# Side-chain edits in a nanobody against a putative pterin-4-alpha-carbinolamine dehydratase

The surface this nanobody covered on its target, a putative pterin-4-alpha-carbinolamine dehydratase, was mostly helical. It joined a stretch near the N-terminus with one near the C-terminus, mixing small hydrophobic side chains with polar and charged ones. All structures and binding outcomes here were computed predictions, and none was measured in an experiment.

Target sequence: MSAALISKDDLEVGLAQLPAWQSSGEPGVAAGASITRKVDAPSFLAGIGWVRRIAEVAEDADHHPDIDIRWRSLTFTLSTHSAGGLTRNDLDLAARIDEIVAG

Starting nanobody sequence: QLQLQESGPGLVKPSETLSLTCTVSGGSSGFLGIYDSWIRQPPGKGLEWIGHIFSSGSTQYNPSLKNRVTISVDTSKNQFSLKLSSVTAADTAVYYCARLVLLSPDGVSRGQGTLVTVSS

Numbering runs sequentially along each chain and follows no antibody scheme. At the start, the binder's Tyr35, Ser37, Ala98 and Leu100 gathered around target Gln17, with framework residues covering nearby Val13 and Ala16. CDR2 lay by target Glu99, and CDR3 reached target Asp92 and Arg96. Each candidate carried one edit to the best design so far, the template, and was compared with it.

## Isoleucine in place of Ser58

With isoleucine at this CDR2 position, predicted binding was stronger than for the starting design. Serine had made no steady contact, whereas isoleucine rested against Gly103, the target's last residue. The larger, nonpolar side chain probably extended the covered surface at the rim. This candidate became the template.

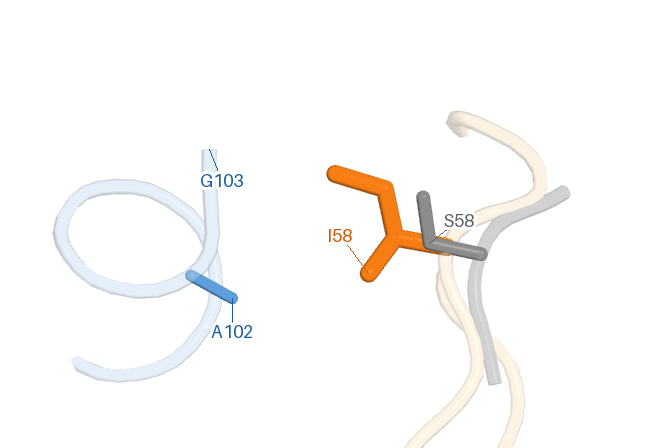
Isoleucine (orange) in place of binder Ser58 (gray), with target Ala102 and Gly103 in blue. Here and below, any dashes link polar atoms that lie close in one sampled model; the text follows the consensus of the predictions, so the two can differ.

## Glutamate in place of Ser37

Glutamate at position 37 in CDR1 likely made a far looser binder, according to the prediction. Serine had sat against target Gln17 and hydrogen-bonded to it. The candidate could not be placed reliably on the target, so its contacts were unknown, but a longer, charged side chain may not have fitted so close to the glutamine.

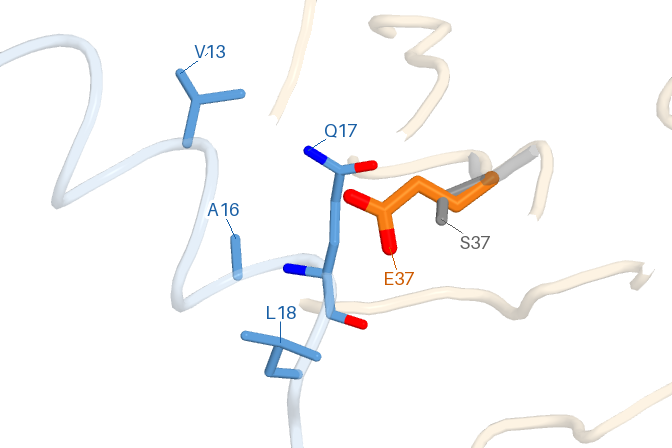
Glutamate in place of binder Ser37, laid onto the template's pose, with target Val13, Ala16, Gln17 and Leu18.

## Tyrosine in place of Leu103

Taken on its own, tyrosine at this CDR3 position appeared neutral for predicted binding. Leucine had only grazed target Ala61 and Asp92; tyrosine leaned on both and made a backbone hydrogen bond to Asp92. However, binder Ser55 lost its hydrogen bond to target Glu99, and binder Leu100 left target Leu18. Gains and losses may have cancelled, and leucine stayed.

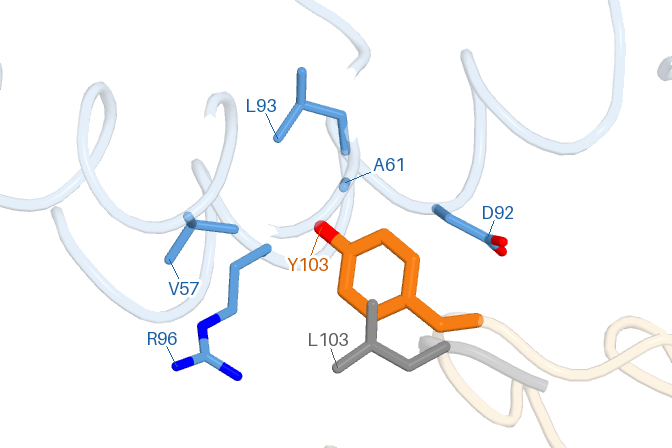
Tyrosine in place of binder Leu103, with target Val57, Ala61, Asp92, Leu93 and Arg96.

## Glutamine in place of Ala98

With glutamine at the base of CDR3, computed binding was far weaker than for the template. Alanine's methyl group had lain directly against target Gln17. No trustworthy pose emerged for the candidate, so crowding by the longer polar side chain was only a plausible explanation.

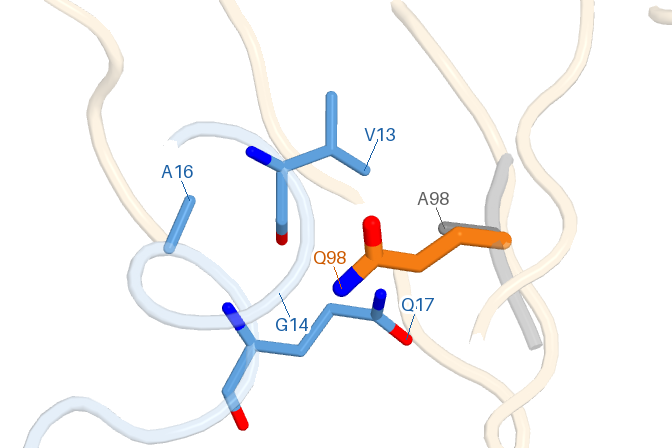
Glutamine in place of binder Ala98, laid onto the template's pose, with target Val13, Gly14, Ala16 and Gln17.

## Leucine in place of Tyr35

Leucine at position 35 in CDR1 was predicted to make the nanobody a tighter binder. Tyrosine had contacted target Leu18 and Ala95 and hydrogen-bonded to Asp98 and the Gln17 backbone. Leucine gave up those bonds and settled against target Gln17 and Ala95.

Elsewhere, binder His52 picked up a hydrogen bond to the target's Gln17 backbone, the backbone of binder Ser56 bonded to target Glu99, and binder Ile34 met target Asp92, although binder Phe54 left target Ala102. A more compact hydrophobic residue may have let its neighbours seat better. The edit was carried forward.

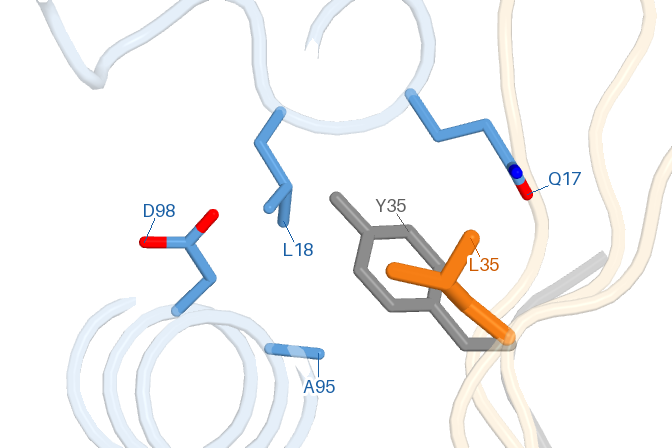
Leucine in place of binder Tyr35, with target Gln17, Leu18, Ala95 and Asp98.

## Tyrosine in place of Leu103, with Leu35 present

As the sole edit to the new template, tyrosine at 103 appeared to leave modelled binding about the same. Both residues made a backbone hydrogen bond to target Asp92, which needs no particular side chain, and the ring added no steady contact. The template was unchanged.

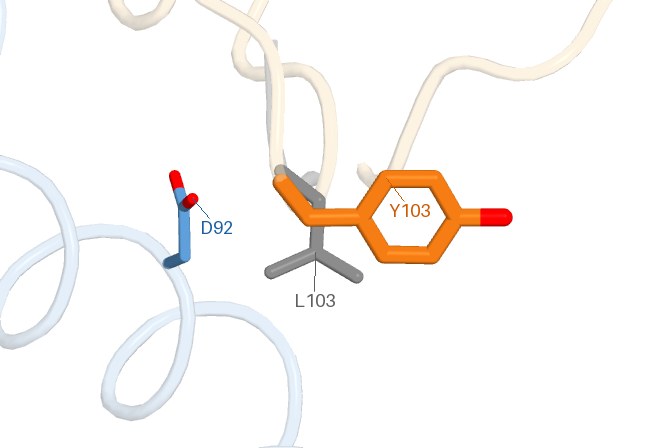
Tyrosine in place of binder Leu103, with target Asp92.

## Arginine in place of Leu35

With arginine at 35, predicted binding was much weaker. Arginine retained leucine's contacts with target Gln17 and Ala95, hydrogen-bonded to both backbones and formed a salt bridge with target Asp98. Against that, binder His52 lost its bond to the target's Gln17 backbone, and binder Ile34 came away from target Asp92 and Arg96. The new polar contacts perhaps failed to repay those losses and the cost of stripping water from a charged group.

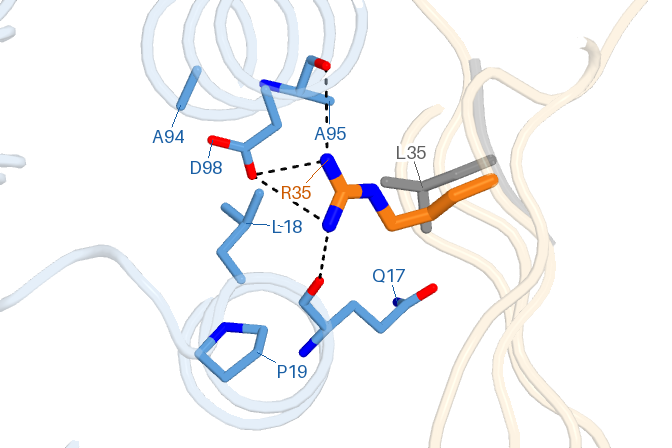
Arginine in place of binder Leu35, with target residues including Gln17, Ala95 and Asp98.

## Glutamate in place of Gly107

Glutamate at 107 in CDR3 was expected to loosen binding relative to the template. Glycine had just brushed target Arg88. The new carboxylate ended up near target Asp10, so repulsion between like charges was a likely cause. Binder Ile34 also lost its contact with target Asp92.

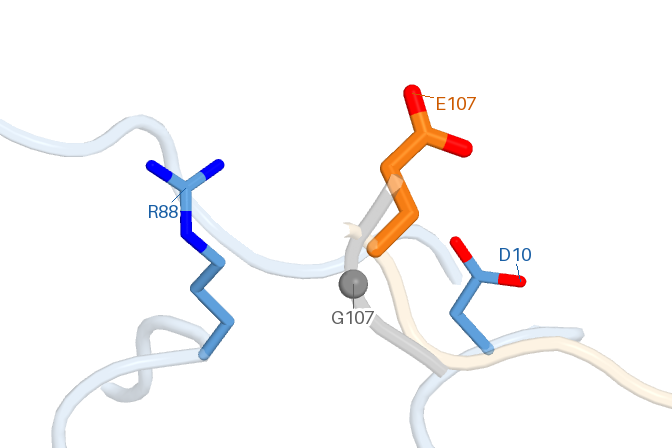
Glutamate in place of binder Gly107, with target Asp10 and Arg88.

## Serine in place of Arg99

By itself, serine at 99 in CDR3 seemed to make no real difference to predicted binding. Both residues had only glancing contact with target Gln17, suggesting that arginine's length and charge contributed little to the interface. The template kept arginine.

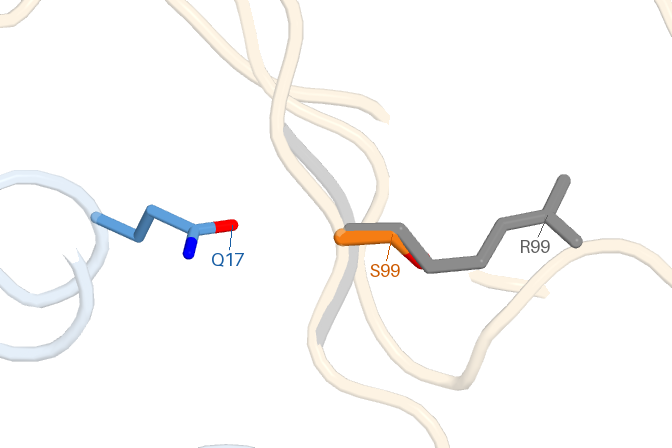
Serine in place of binder Arg99, with target Gln17.

## Isoleucine in place of Gly33

With isoleucine at 33 in CDR1, computed binding was stronger. Glycine had had no steady partner, while isoleucine lay against target Arg96, whose long side chain offers some nonpolar surface.

The neighbouring binder Ile34 withdrew from target Asp92, Ala95 and Arg96, but binder Phe54 and Leu102 closed onto target Ala95, and binder Gln60 reached target Ala102. The benefit may have come partly from this redistribution. Ile33 joined Leu35 and Ile58 in the template.

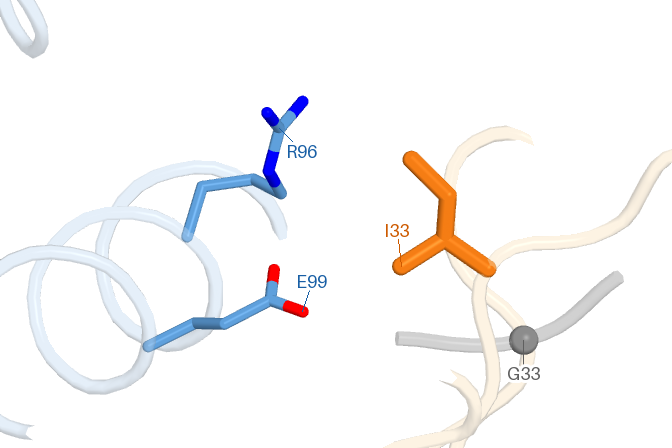
Isoleucine in place of binder Gly33, with target Arg96 and Glu99.

## Leucine in place of Ile58

Leucine at 58 likely gave a looser binder, as modelled. Isoleucine by now touched both target Ala102 and Gly103, and leucine held only Ala102. Other contacts shifted too, including the loss of binder Ile33 from target Arg96. Since the two side chains are isomers, the position of the branch seemed to matter beyond hydrophobicity alone.

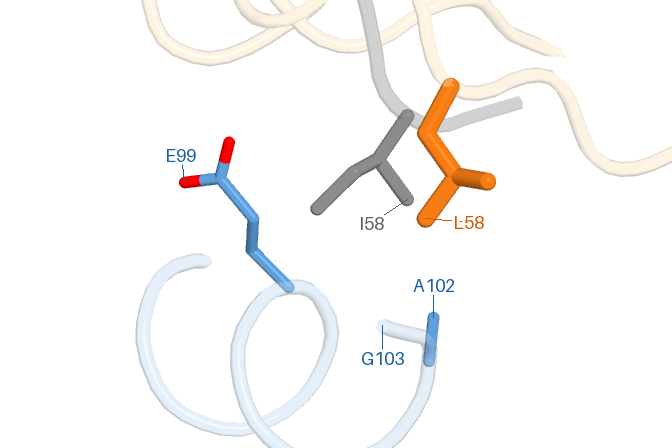
Leucine in place of binder Ile58, with target Glu99, Ala102 and Gly103.

## Lysine in place of Leu102

Taken alone, lysine at 102 in CDR3 appeared to disfavor predicted binding heavily. Leucine had nestled among target Asp92, Ala95 and Arg96. Lysine lost that packing and brought a positive charge close to Arg96, while binder Ile33 and Phe54 lost contacts on the same target helix. Repulsion probably compounded the loss of a good hydrophobic fit.

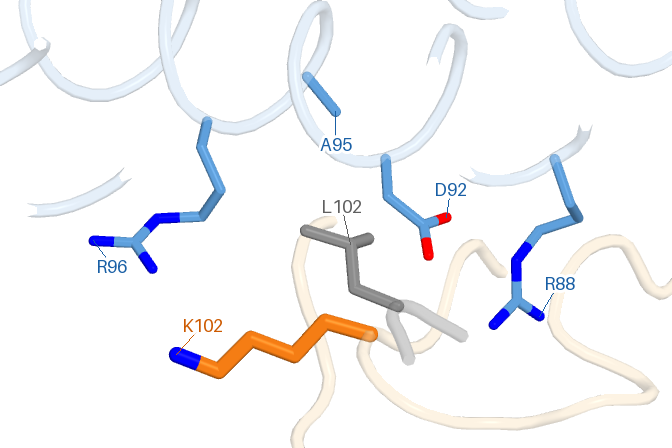
Lysine in place of binder Leu102, with target Arg88, Asp92, Ala95 and Arg96.

## Tyrosine in place of Arg99

With tyrosine at 99, modelled binding was far weaker. Where arginine had scarcely met target Gln17, tyrosine made a backbone hydrogen bond to it. Binder Ile34 and Leu35 gained contacts, but binder Ile33, Trp49 and Phe54 left target Arg96, Gln17 and Ala95, respectively. Because serine had been tolerated on an earlier template, the ring's bulk was a likelier cause than the missing charge.

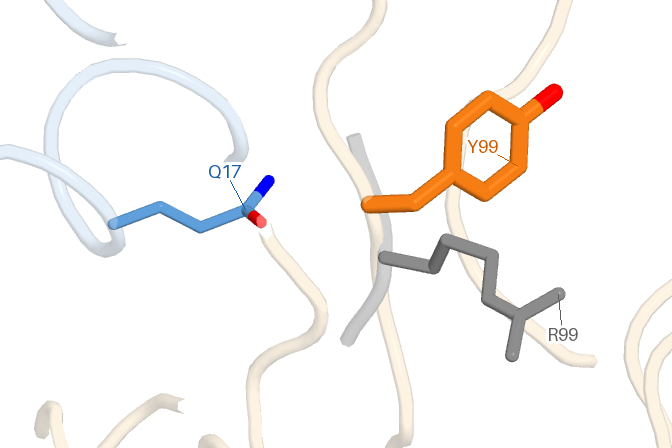
Tyrosine in place of binder Arg99, with target Gln17.

## Tyrosine in place of Leu103, with Ile33 and Leu35 present

On this template, tyrosine at 103 was predicted to make a tighter binder. It kept leucine's packing and backbone hydrogen bond at target Asp92 and added target Ala61 and Arg96, with nothing lost elsewhere. Neither earlier Tyr103 candidate had engaged Arg96 through this residue, so the rearrangement that came with Ile33 may have given the ring a better seat. The edit was kept.

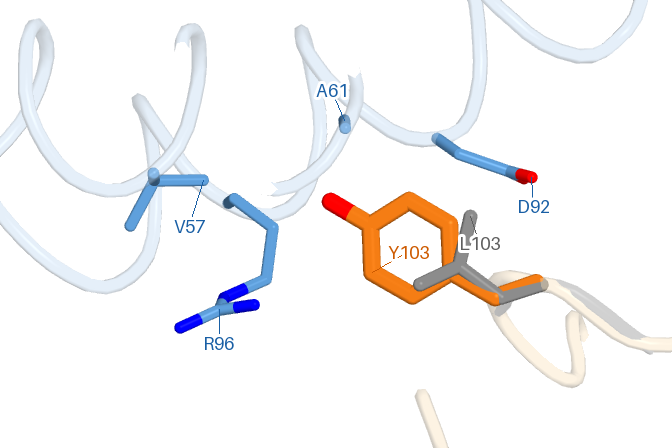
Tyrosine in place of binder Leu103, with target Val57, Ala61, Asp92 and Arg96.

## Phenylalanine in place of Leu102

On its own, phenylalanine at 102 appeared to weaken computed binding. The ring kept leucine's contacts with target Ala95 and Arg96 but missed Asp92. Binder Ile33 left target Arg96, and binder Ile58 lifted off the target's last two residues. Together with the lysine result, this suggested a site suited to leucine's shape as well as its nonpolar character.

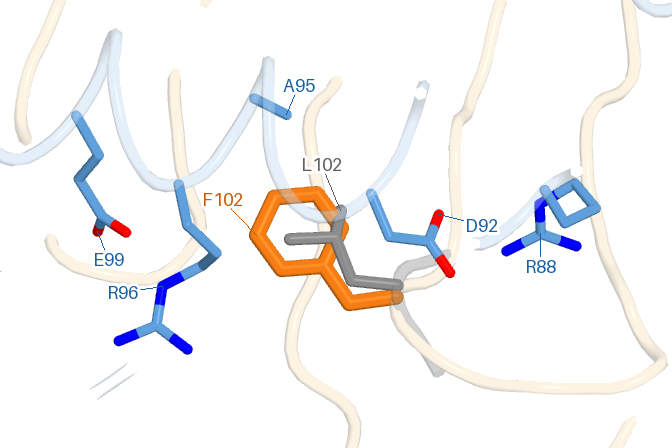
Phenylalanine in place of binder Leu102, with target residues including Asp92, Ala95 and Arg96.

## Threonine in place of Leu35

With threonine at 35, predicted binding fell far below the template's. Leucine now only skimmed target Gln17, Leu18 and Ala95, and threonine skimmed Gln17 alone. More tellingly, binder Ser37 and His52 both lost their hydrogen bonds to target Gln17. Despite its light contacts, leucine may have filled space that kept those neighbours aligned.

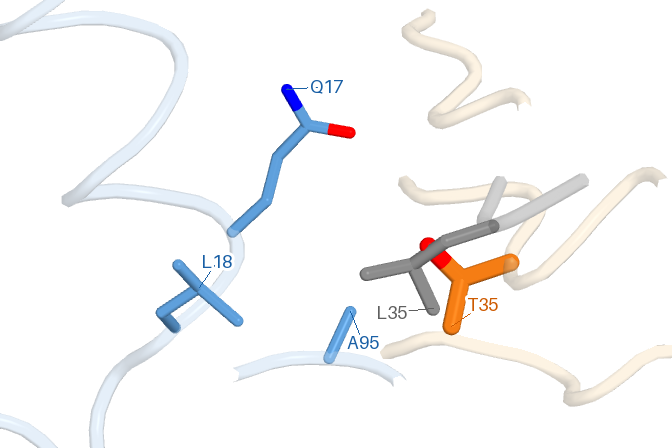
Threonine in place of binder Leu35, with target Gln17, Leu18 and Ala95.

## Methionine in place of Leu35

Methionine at 35 was expected to make a looser binder. It pressed more closely on target Gln17 and Leu18 than leucine had, so the contacts did not explain the result. Ordering a more flexible side chain may have carried a cost.

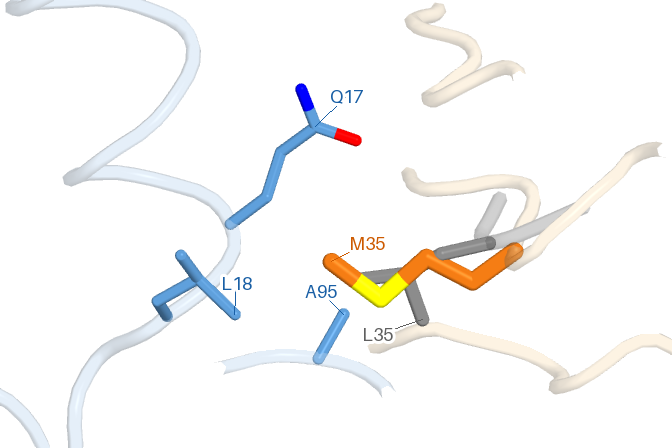
Methionine in place of binder Leu35, with target Gln17, Leu18 and Ala95.

## Phenylalanine in place of Ser56

Taken by itself, phenylalanine at 56 in CDR2 appeared to disfavor binding in the prediction. Serine had hydrogen-bonded to target Glu99, which the ring hardly reached. Binder Phe54 also left target Ala95, and binder Ile58 left target Gly103. A bulky side chain with no hydrogen-bond donor was probably a poor partner for the carboxylate, and serine stayed.

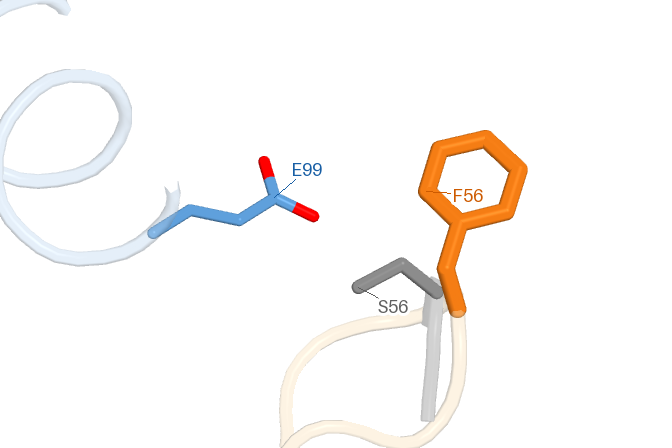
Phenylalanine in place of binder Ser56, with target Glu99.

## The design with Ile33, Leu35, Ile58 and Tyr103

The best design carried isoleucine in place of Gly33, leucine in place of Tyr35, isoleucine in place of Ser58 and tyrosine in place of Leu103. Its predicted binding was far better than the starting design's, and its interface was modelled with confidence.

Final sequence: QLQLQESGPGLVKPSETLSLTCTVSGGSSGFLIILDSWIRQPPGKGLEWIGHIFSSGITQYNPSLKNRVTISVDTSKNQFSLKLSSVTAADTAVYYCARLVLYSPDGVSRGQGTLVTVSS

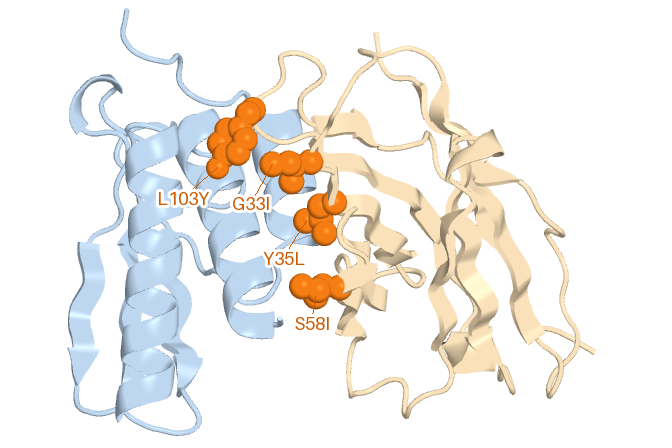
The whole final complex, with the target pale blue, the binder pale orange and the side chains that differ from the start as orange spheres.

Around target Gln17, the predictions favored small binder residues, Ser37 and Ala98, along with a hydrogen bond from His52. At binder position 35 they preferred a medium-sized, branched hydrophobic side chain, with leucine ahead of tyrosine, methionine, threonine and arginine.

Along the target helix bearing Asp92, Ala95 and Arg96, they favored packing by binder Ile33, Phe54 and Leu102, with Tyr103 helping only once Ile33 was present. At the target's C-terminal end, they favored the binder's small, polar Ser56 beside target Glu99 and its beta-branched Ile58 against target Ala102 and Gly103.

They argued against positive charge near target Arg96, negative charge near target Asp10, long polar side chains at binder positions 37 and 98, and aromatic rings at binder positions 56, 99 and 102. Extra hydrogen bonds, or even a salt bridge, brought no predicted benefit when the surrounding fit suffered.